Side-chain changes in a minibinder for a Chryseobacterium protein

The target, an endonuclease/exonuclease/phosphatase family protein from Chryseobacterium: MKVLTWNIRRPKTNEKRIHEITEIISYFSADIIFLTETNTNIEFPEYLKISTIELPSHYNGIEFHAGETKTSIYSKTQLSKSIDTYDGFSSVCVEMDTEIGKLILYGSIIGFTGGRNKHFTEDLKMQKLDLQRIAQNGNLCFAGDLNISFSGYPYPSKAVQKDFRDFCEAENLEIITQDISNSVLHIVLSKKLLLGKSVKITEKPIEKRISDHNLILAEIN

The starting design, a helical minibinder of 67 residues: MSSEEYEREIERILEELTKRFNERMLDDMAREVEEMKRKYGPGSPELRRALRDYLKFTKRARAYLNR

The site on the target consisted mostly of loops, notably within Ile50 to Asn60 and Thr85 to Phe89, with a few strand and helix residues nearby. Every structure and outcome here was computed, and none was confirmed by experiment.

Each trial was compared with the reference, the best design up to that point. The first reference was the starting design, which could not be placed reliably on the target.

Trial 1. The variant with Arg24 to Leu in the binder's second helix and Phe57 to Val in its third was predicted to bind less strongly than the reference. The changes removed a positive charge and an aromatic ring. Neither design had a dependable placement, so contacts could not explain the difference.

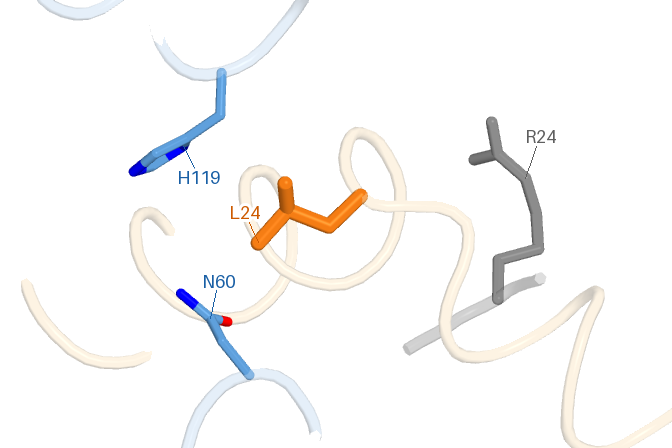
Arg24 to Leu near target Asn60 and His119, with the old binder laid onto the new pose, the old side chain gray, the new one orange and target residues blue. Here and below, any dashes link polar atoms that lie close in one sampled model; some don't hold up in repeat predictions, and the text doesn't count them.

Trial 2. Asn22 to Pro and Glu23 to Tyr, both in a binder loop, made for a better predicted binder and gave the new reference. A defined complex emerged, with Tyr23 nestled against target Ile53, Tyr86, Asp87, Gly88 and Phe89. A ring plausibly suited this partly hydrophobic patch better than a carboxylate. Pro22 made no lasting contact but may have stiffened the loop, so neither change could take sole credit.

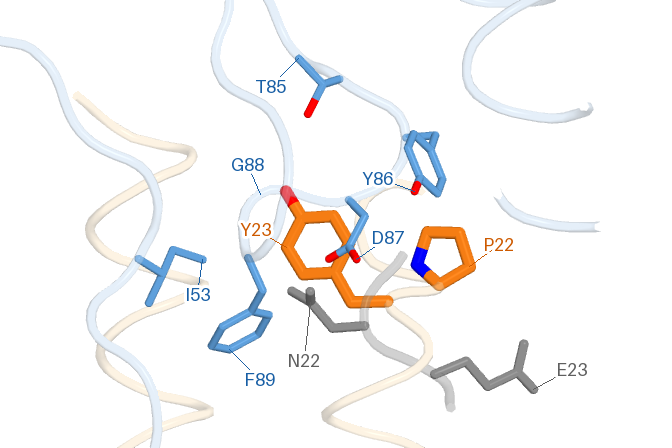
Asn22 to Pro and Glu23 to Tyr, with target Ile53 and Thr85 through Phe89.

Trial 3. With Tyr23 to Asp, Met25 to Ala and Asp53 to Glu, modelled binding dropped sharply, and the placement became uncertain. Binder Met25, in the second helix, had rested on target Leu55, Pro56, Tyr59 and Phe89, while binder Asp53, in the third, had no consistent partner. Losing both the ring at 23 and the long hydrophobic chain at 25 was the likeliest cause.

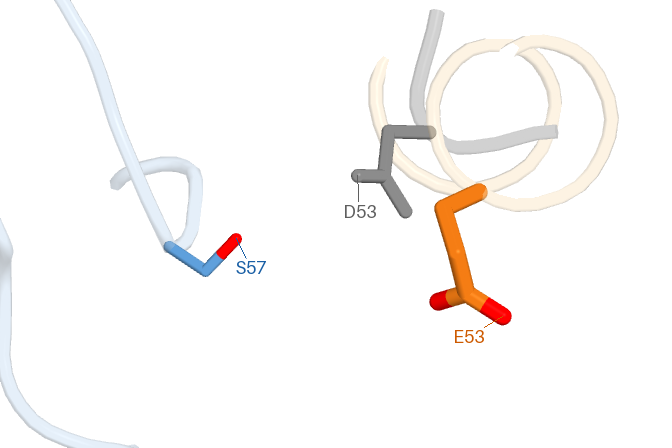
Asp53 to Glu near target Ser57, with the variant laid onto the earlier design's pose.

Trial 4. The Ala61 to Tyr variant was expected to bind less strongly than the reference. This alanine in the binder's third helix had only grazed target Ile53. With tyrosine there, no reliable complex formed, perhaps because the gap was too narrow for a ring.

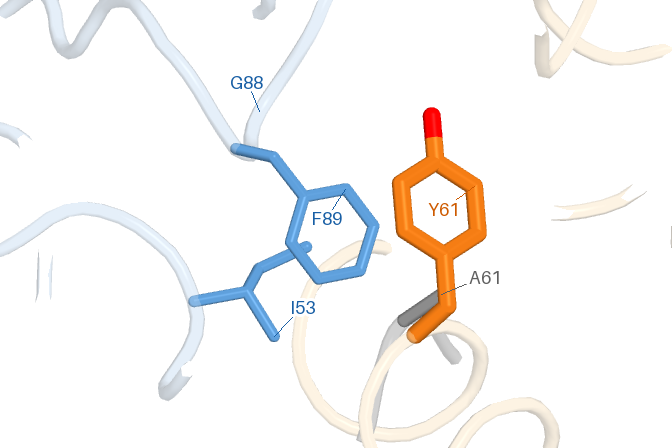
Ala61 to Tyr, with target Ile53, Gly88 and Phe89.

Trial 5. Phe57 to Asn and Tyr64 to Met made for a much worse predicted binder, with no settled position on the target. In the binder's third helix, Phe57 had covered target Leu55 and Pro56. Tyr64 had lain against target Thr52, Ile53 and Gly88 and hydrogen-bonded to the backbone of Ser91. Asparagine offers little hydrophobic surface and methionine has no hydroxyl, so either change could have hurt.

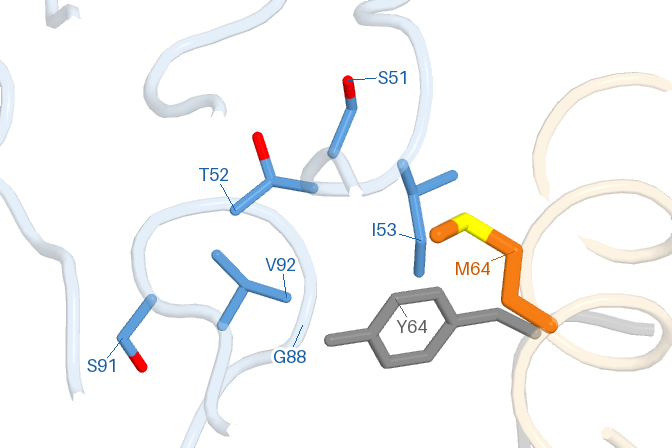
Tyr64 to Met near target Ser51, Thr52, Ile53, Gly88 and Ser91, with the variant laid onto the earlier design's pose.

Trial 6. After Arg20 to Gln, Tyr64 to Gln and Arg67 to Leu, computed binding fell and the placement again became doubtful. Besides the Tyr64 ring, the binder gave up first-helix Arg20, which had formed a salt bridge with target Asp84, and terminal Arg67, which had touched target Ile50 and hydrogen-bonded to Ser82. Any of these losses might have mattered.

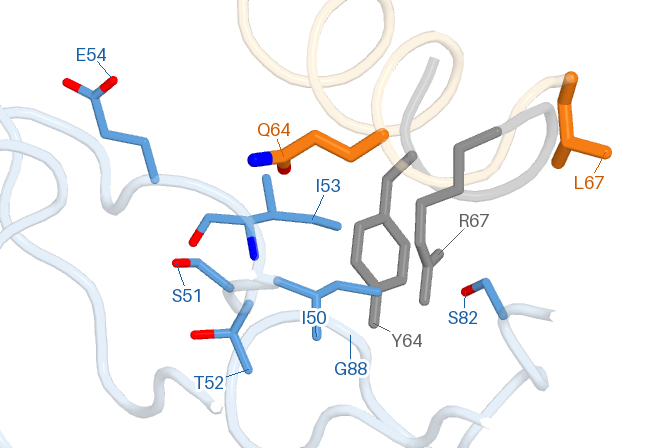
Tyr64 to Gln and Arg67 to Leu, with target Ile50 through Glu54, Ser82 and Gly88.

Trial 7. The Thr58 to Ile variant was predicted to bind more strongly and became the reference. Neither side chain at this third-helix position held a contact with the target, and binder Met25 lost its packing against target Leu55. The contacts did not explain the gain, though isoleucine may have improved the binder's internal packing.

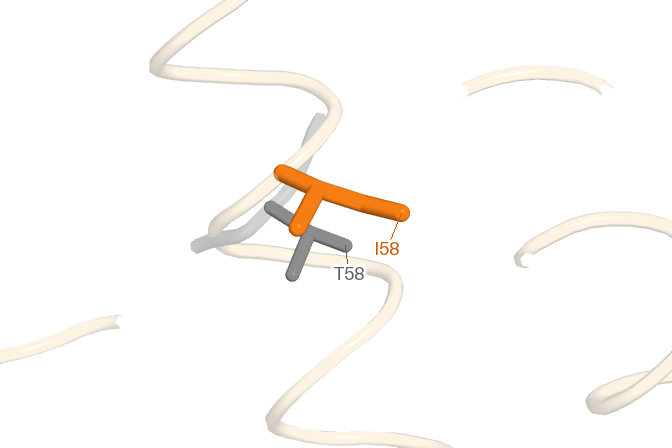
Thr58 to Ile, with no target residue close enough to draw.

Trial 8. Tyr23 to Trp made for a worse binder in the prediction. Tryptophan still reached target Ile53 and Phe89 but lost Tyr86, Asp87 and Gly88, and binder Arg67 came away from target Ile50. The larger ring apparently fitted this loop less closely than tyrosine.

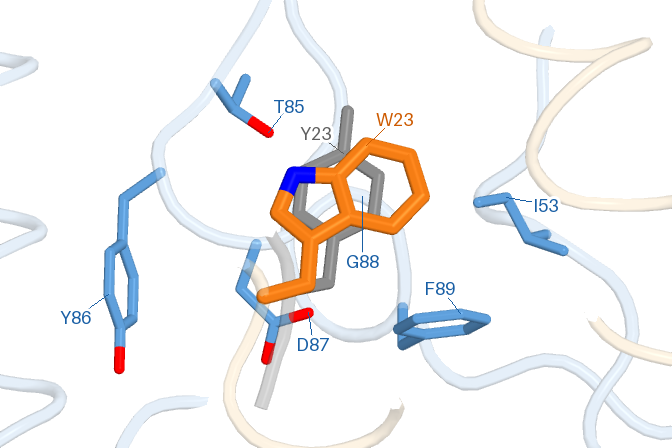
Tyr23 to Trp, with target Ile53 and Thr85 through Phe89.

Trial 9. With Lys56 to Glu in the third helix, modelled binding dropped. The lysine had no regular partner, and the glutamate merely brushed target Pro56 and Ser57. Elsewhere, binder Leu26, Phe57 and Arg60 lost their packing against target Phe89, Leu55 and Ile53, respectively, suggesting that the charge reversal shifted the fit.

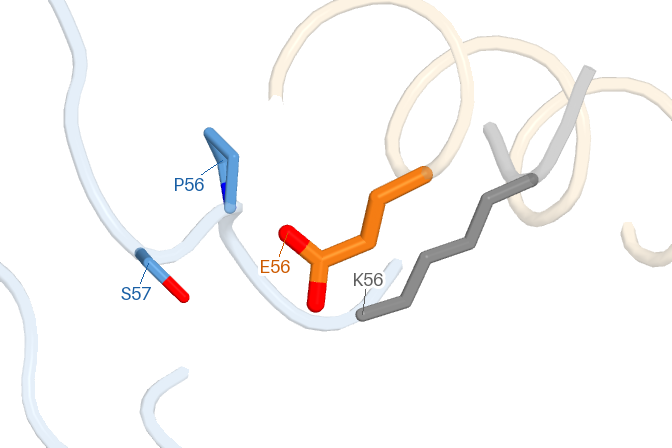
Lys56 to Glu, with target Pro56 and Ser57.

Trial 10. The variant carrying Met25 to Ala, Asp28 to Asn and Ala61 to Leu was expected to bind far less strongly, and it could not be positioned reliably. Binder Met25 had nestled among target Pro56, Tyr59, Phe89 and Phe112, while Asp28, a helical turn along, had touched and hydrogen-bonded to target Tyr59. Lost hydrophobic contact, lost charge and crowding near target Ile53 were all possible causes.

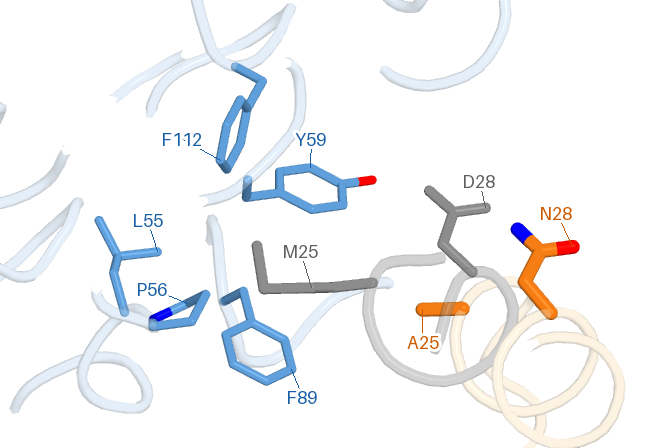
Met25 to Ala and Asp28 to Asn near target Leu55, Pro56, Tyr59, Phe89 and Phe112, with the variant laid onto the earlier design's pose.

Trial 11. Asp28 to Phe made for a far worse predicted binder, without a dependable placement. This lone change pointed to the importance of position 28. Phenylalanine is much bulkier than aspartate and could not replace its hydrogen bond to target Tyr59.

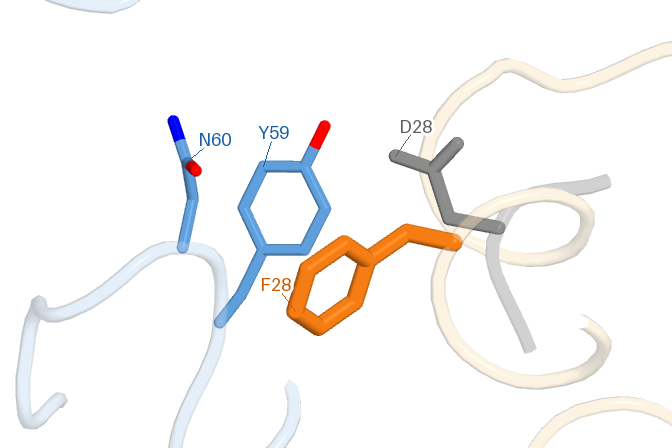
Asp28 to Phe, with target Tyr59 and Asn60.

Trial 12. With Tyr23 to His, Met25 to Trp and Arg67 to Gln, computed binding fell steeply and no clear complex remained. All had been interface positions. Histidine offered target Ile53 and Phe89 a smaller, more polar ring, tryptophan may have overfilled the space beside target Tyr59, and glutamine had less reach toward target Ser82. Their effects could not be separated.

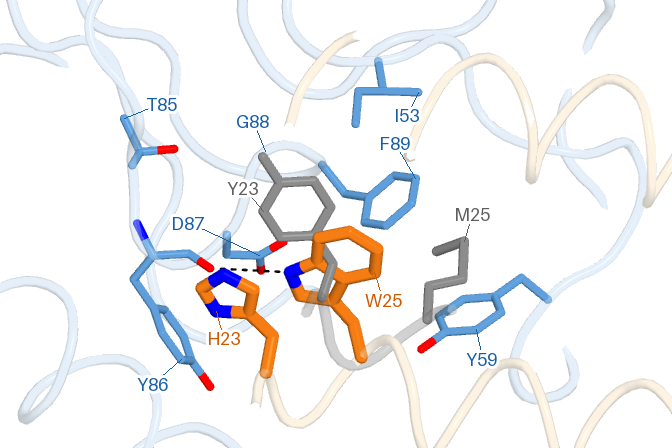
Tyr23 to His and Met25 to Trp, with target Ile53, Tyr59 and Thr85 through Phe89.

Trial 13. The Asp28 to Ile variant was predicted to bind far less strongly than the reference, and its placement was uncertain. Isoleucine is smaller than phenylalanine but equally unable to hydrogen-bond to target Tyr59, suggesting that polarity mattered here beyond size alone.

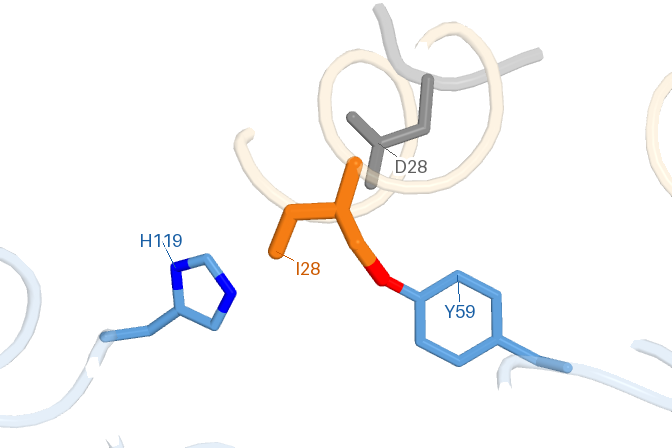
Asp28 to Ile, with target Tyr59 and His119.

Trial 14. Glu7 to Ile and Arg20 to Lys in the first helix, together with Lys56 to Glu, made for a better predicted binder, and all were carried forward. None of these positions consistently touched the target before or after. Binder Glu32 gained packing against target Tyr59 and a hydrogen bond to the Asn60 backbone, and binder Tyr64 bonded to the target's Ser51 backbone. Meanwhile, binder Met29 left target Pro56, and binder Arg60 lost target Ile53 and a backbone bond to Glu54. The benefit seemed indirect, and since Lys56 to Glu had fared worse alone, its effect probably depended on context.

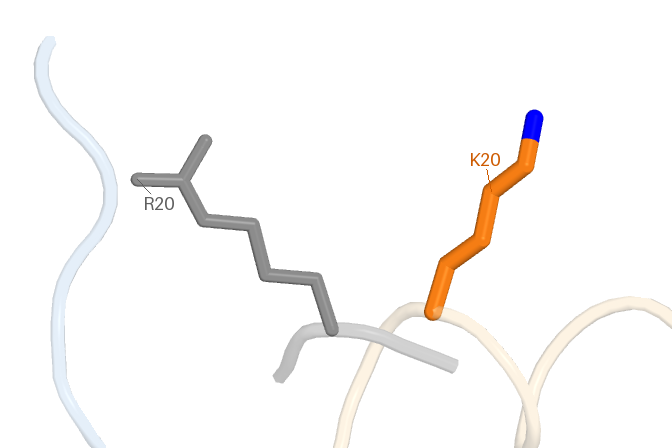
Arg20 to Lys, with no target residue close enough to draw.

Trial 15. With Val33 to Ile in the second helix, modelled binding rose, and this design became the reference. Neither residue engaged the target steadily, but binder Tyr54 now lay against target His58 and hydrogen-bonded to its backbone. The extra carbon may have adjusted how the binder's helices sat together.

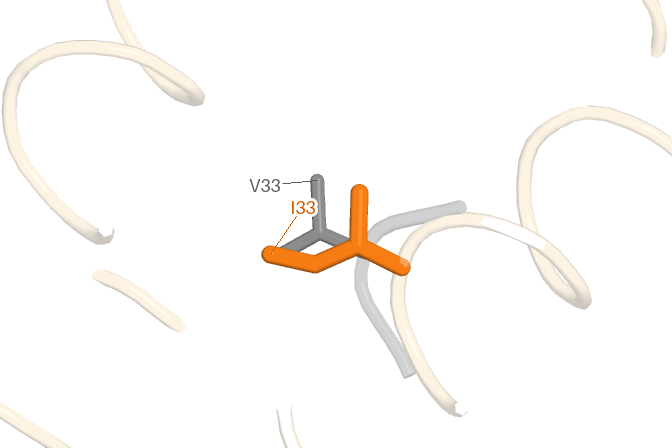
Val33 to Ile, with no target residue close enough to draw.

Trial 16. The variant with Asp28 to Glu and Met36 to Lys, both in the second helix, was expected to bind far less strongly. Glu28 preserved the packing and hydrogen bond with target Tyr59, but Lys36 lost methionine's contact with target His58. Binder Glu32 also slipped off target Tyr59, and binder Tyr54 lost target Pro56 and the His58 backbone bond, although binder Met29 regained Pro56. The new charge at 36 was a plausible culprit, but the longer acid at 28 could also have shifted the helix.

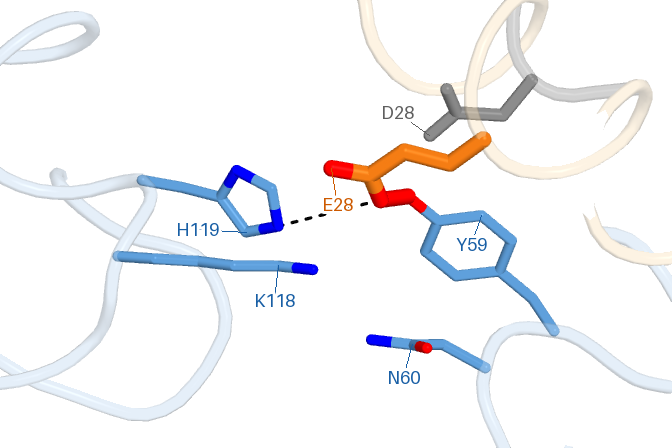
Asp28 to Glu, with target Tyr59, Asn60, Lys118 and His119.

The best design overall came from trial 15, with a confidently modelled interface and far better predicted binding than the start. It carried Glu7 to Ile, Arg20 to Lys, Asn22 to Pro, Glu23 to Tyr, Val33 to Ile, Lys56 to Glu and Thr58 to Ile.

Its sequence: MSSEEYIREIERILEELTKKFPYRMLDDMAREIEEMKRKYGPGSPELRRALRDYLEFIKRARAYLNR

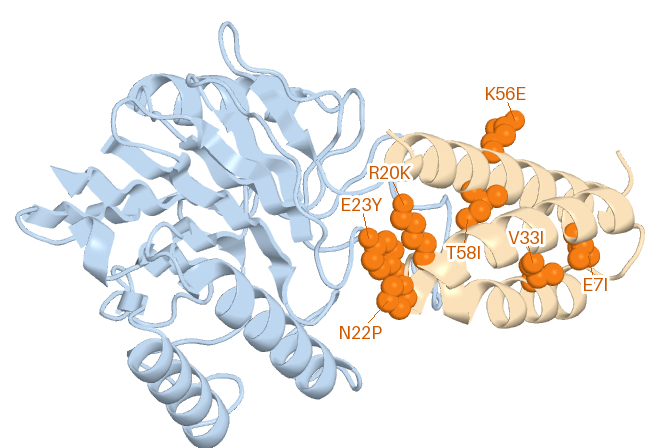
The whole final complex, with the target pale blue, the binder pale orange and side chains that differ from the start as orange spheres.

For this target, the predictions favored hydrophobic cover over Ile53, Pro56 and Phe89. Binder Tyr23 supplied it along the target's Tyr86 to Phe89 loop, with Met25, Leu26, Phe57, Tyr64 and Leu65 extending the surface, though these latter residues were never changed alone. At binder position 28, the predictions favored aspartate, hydrogen-bonded to target Tyr59.

Around that center, the best model placed binder Met36 and Tyr54 against target His58, with Glu32 and Tyr64 bonding to the target backbone. Arginines at binder positions 24, 60 and 67 paired with target Asp123, Glu54 and Ser82, respectively. Isoleucine was favored at 33 and 58, away from direct contact.

The clearest things to avoid, by these predictions, were hydrophobic residues at binder position 28, tryptophan at 23 and tyrosine at 61. Replacing Met25, Met36, Phe57, Tyr64 or Arg67 also looked risky, but only on the evidence of combined changes.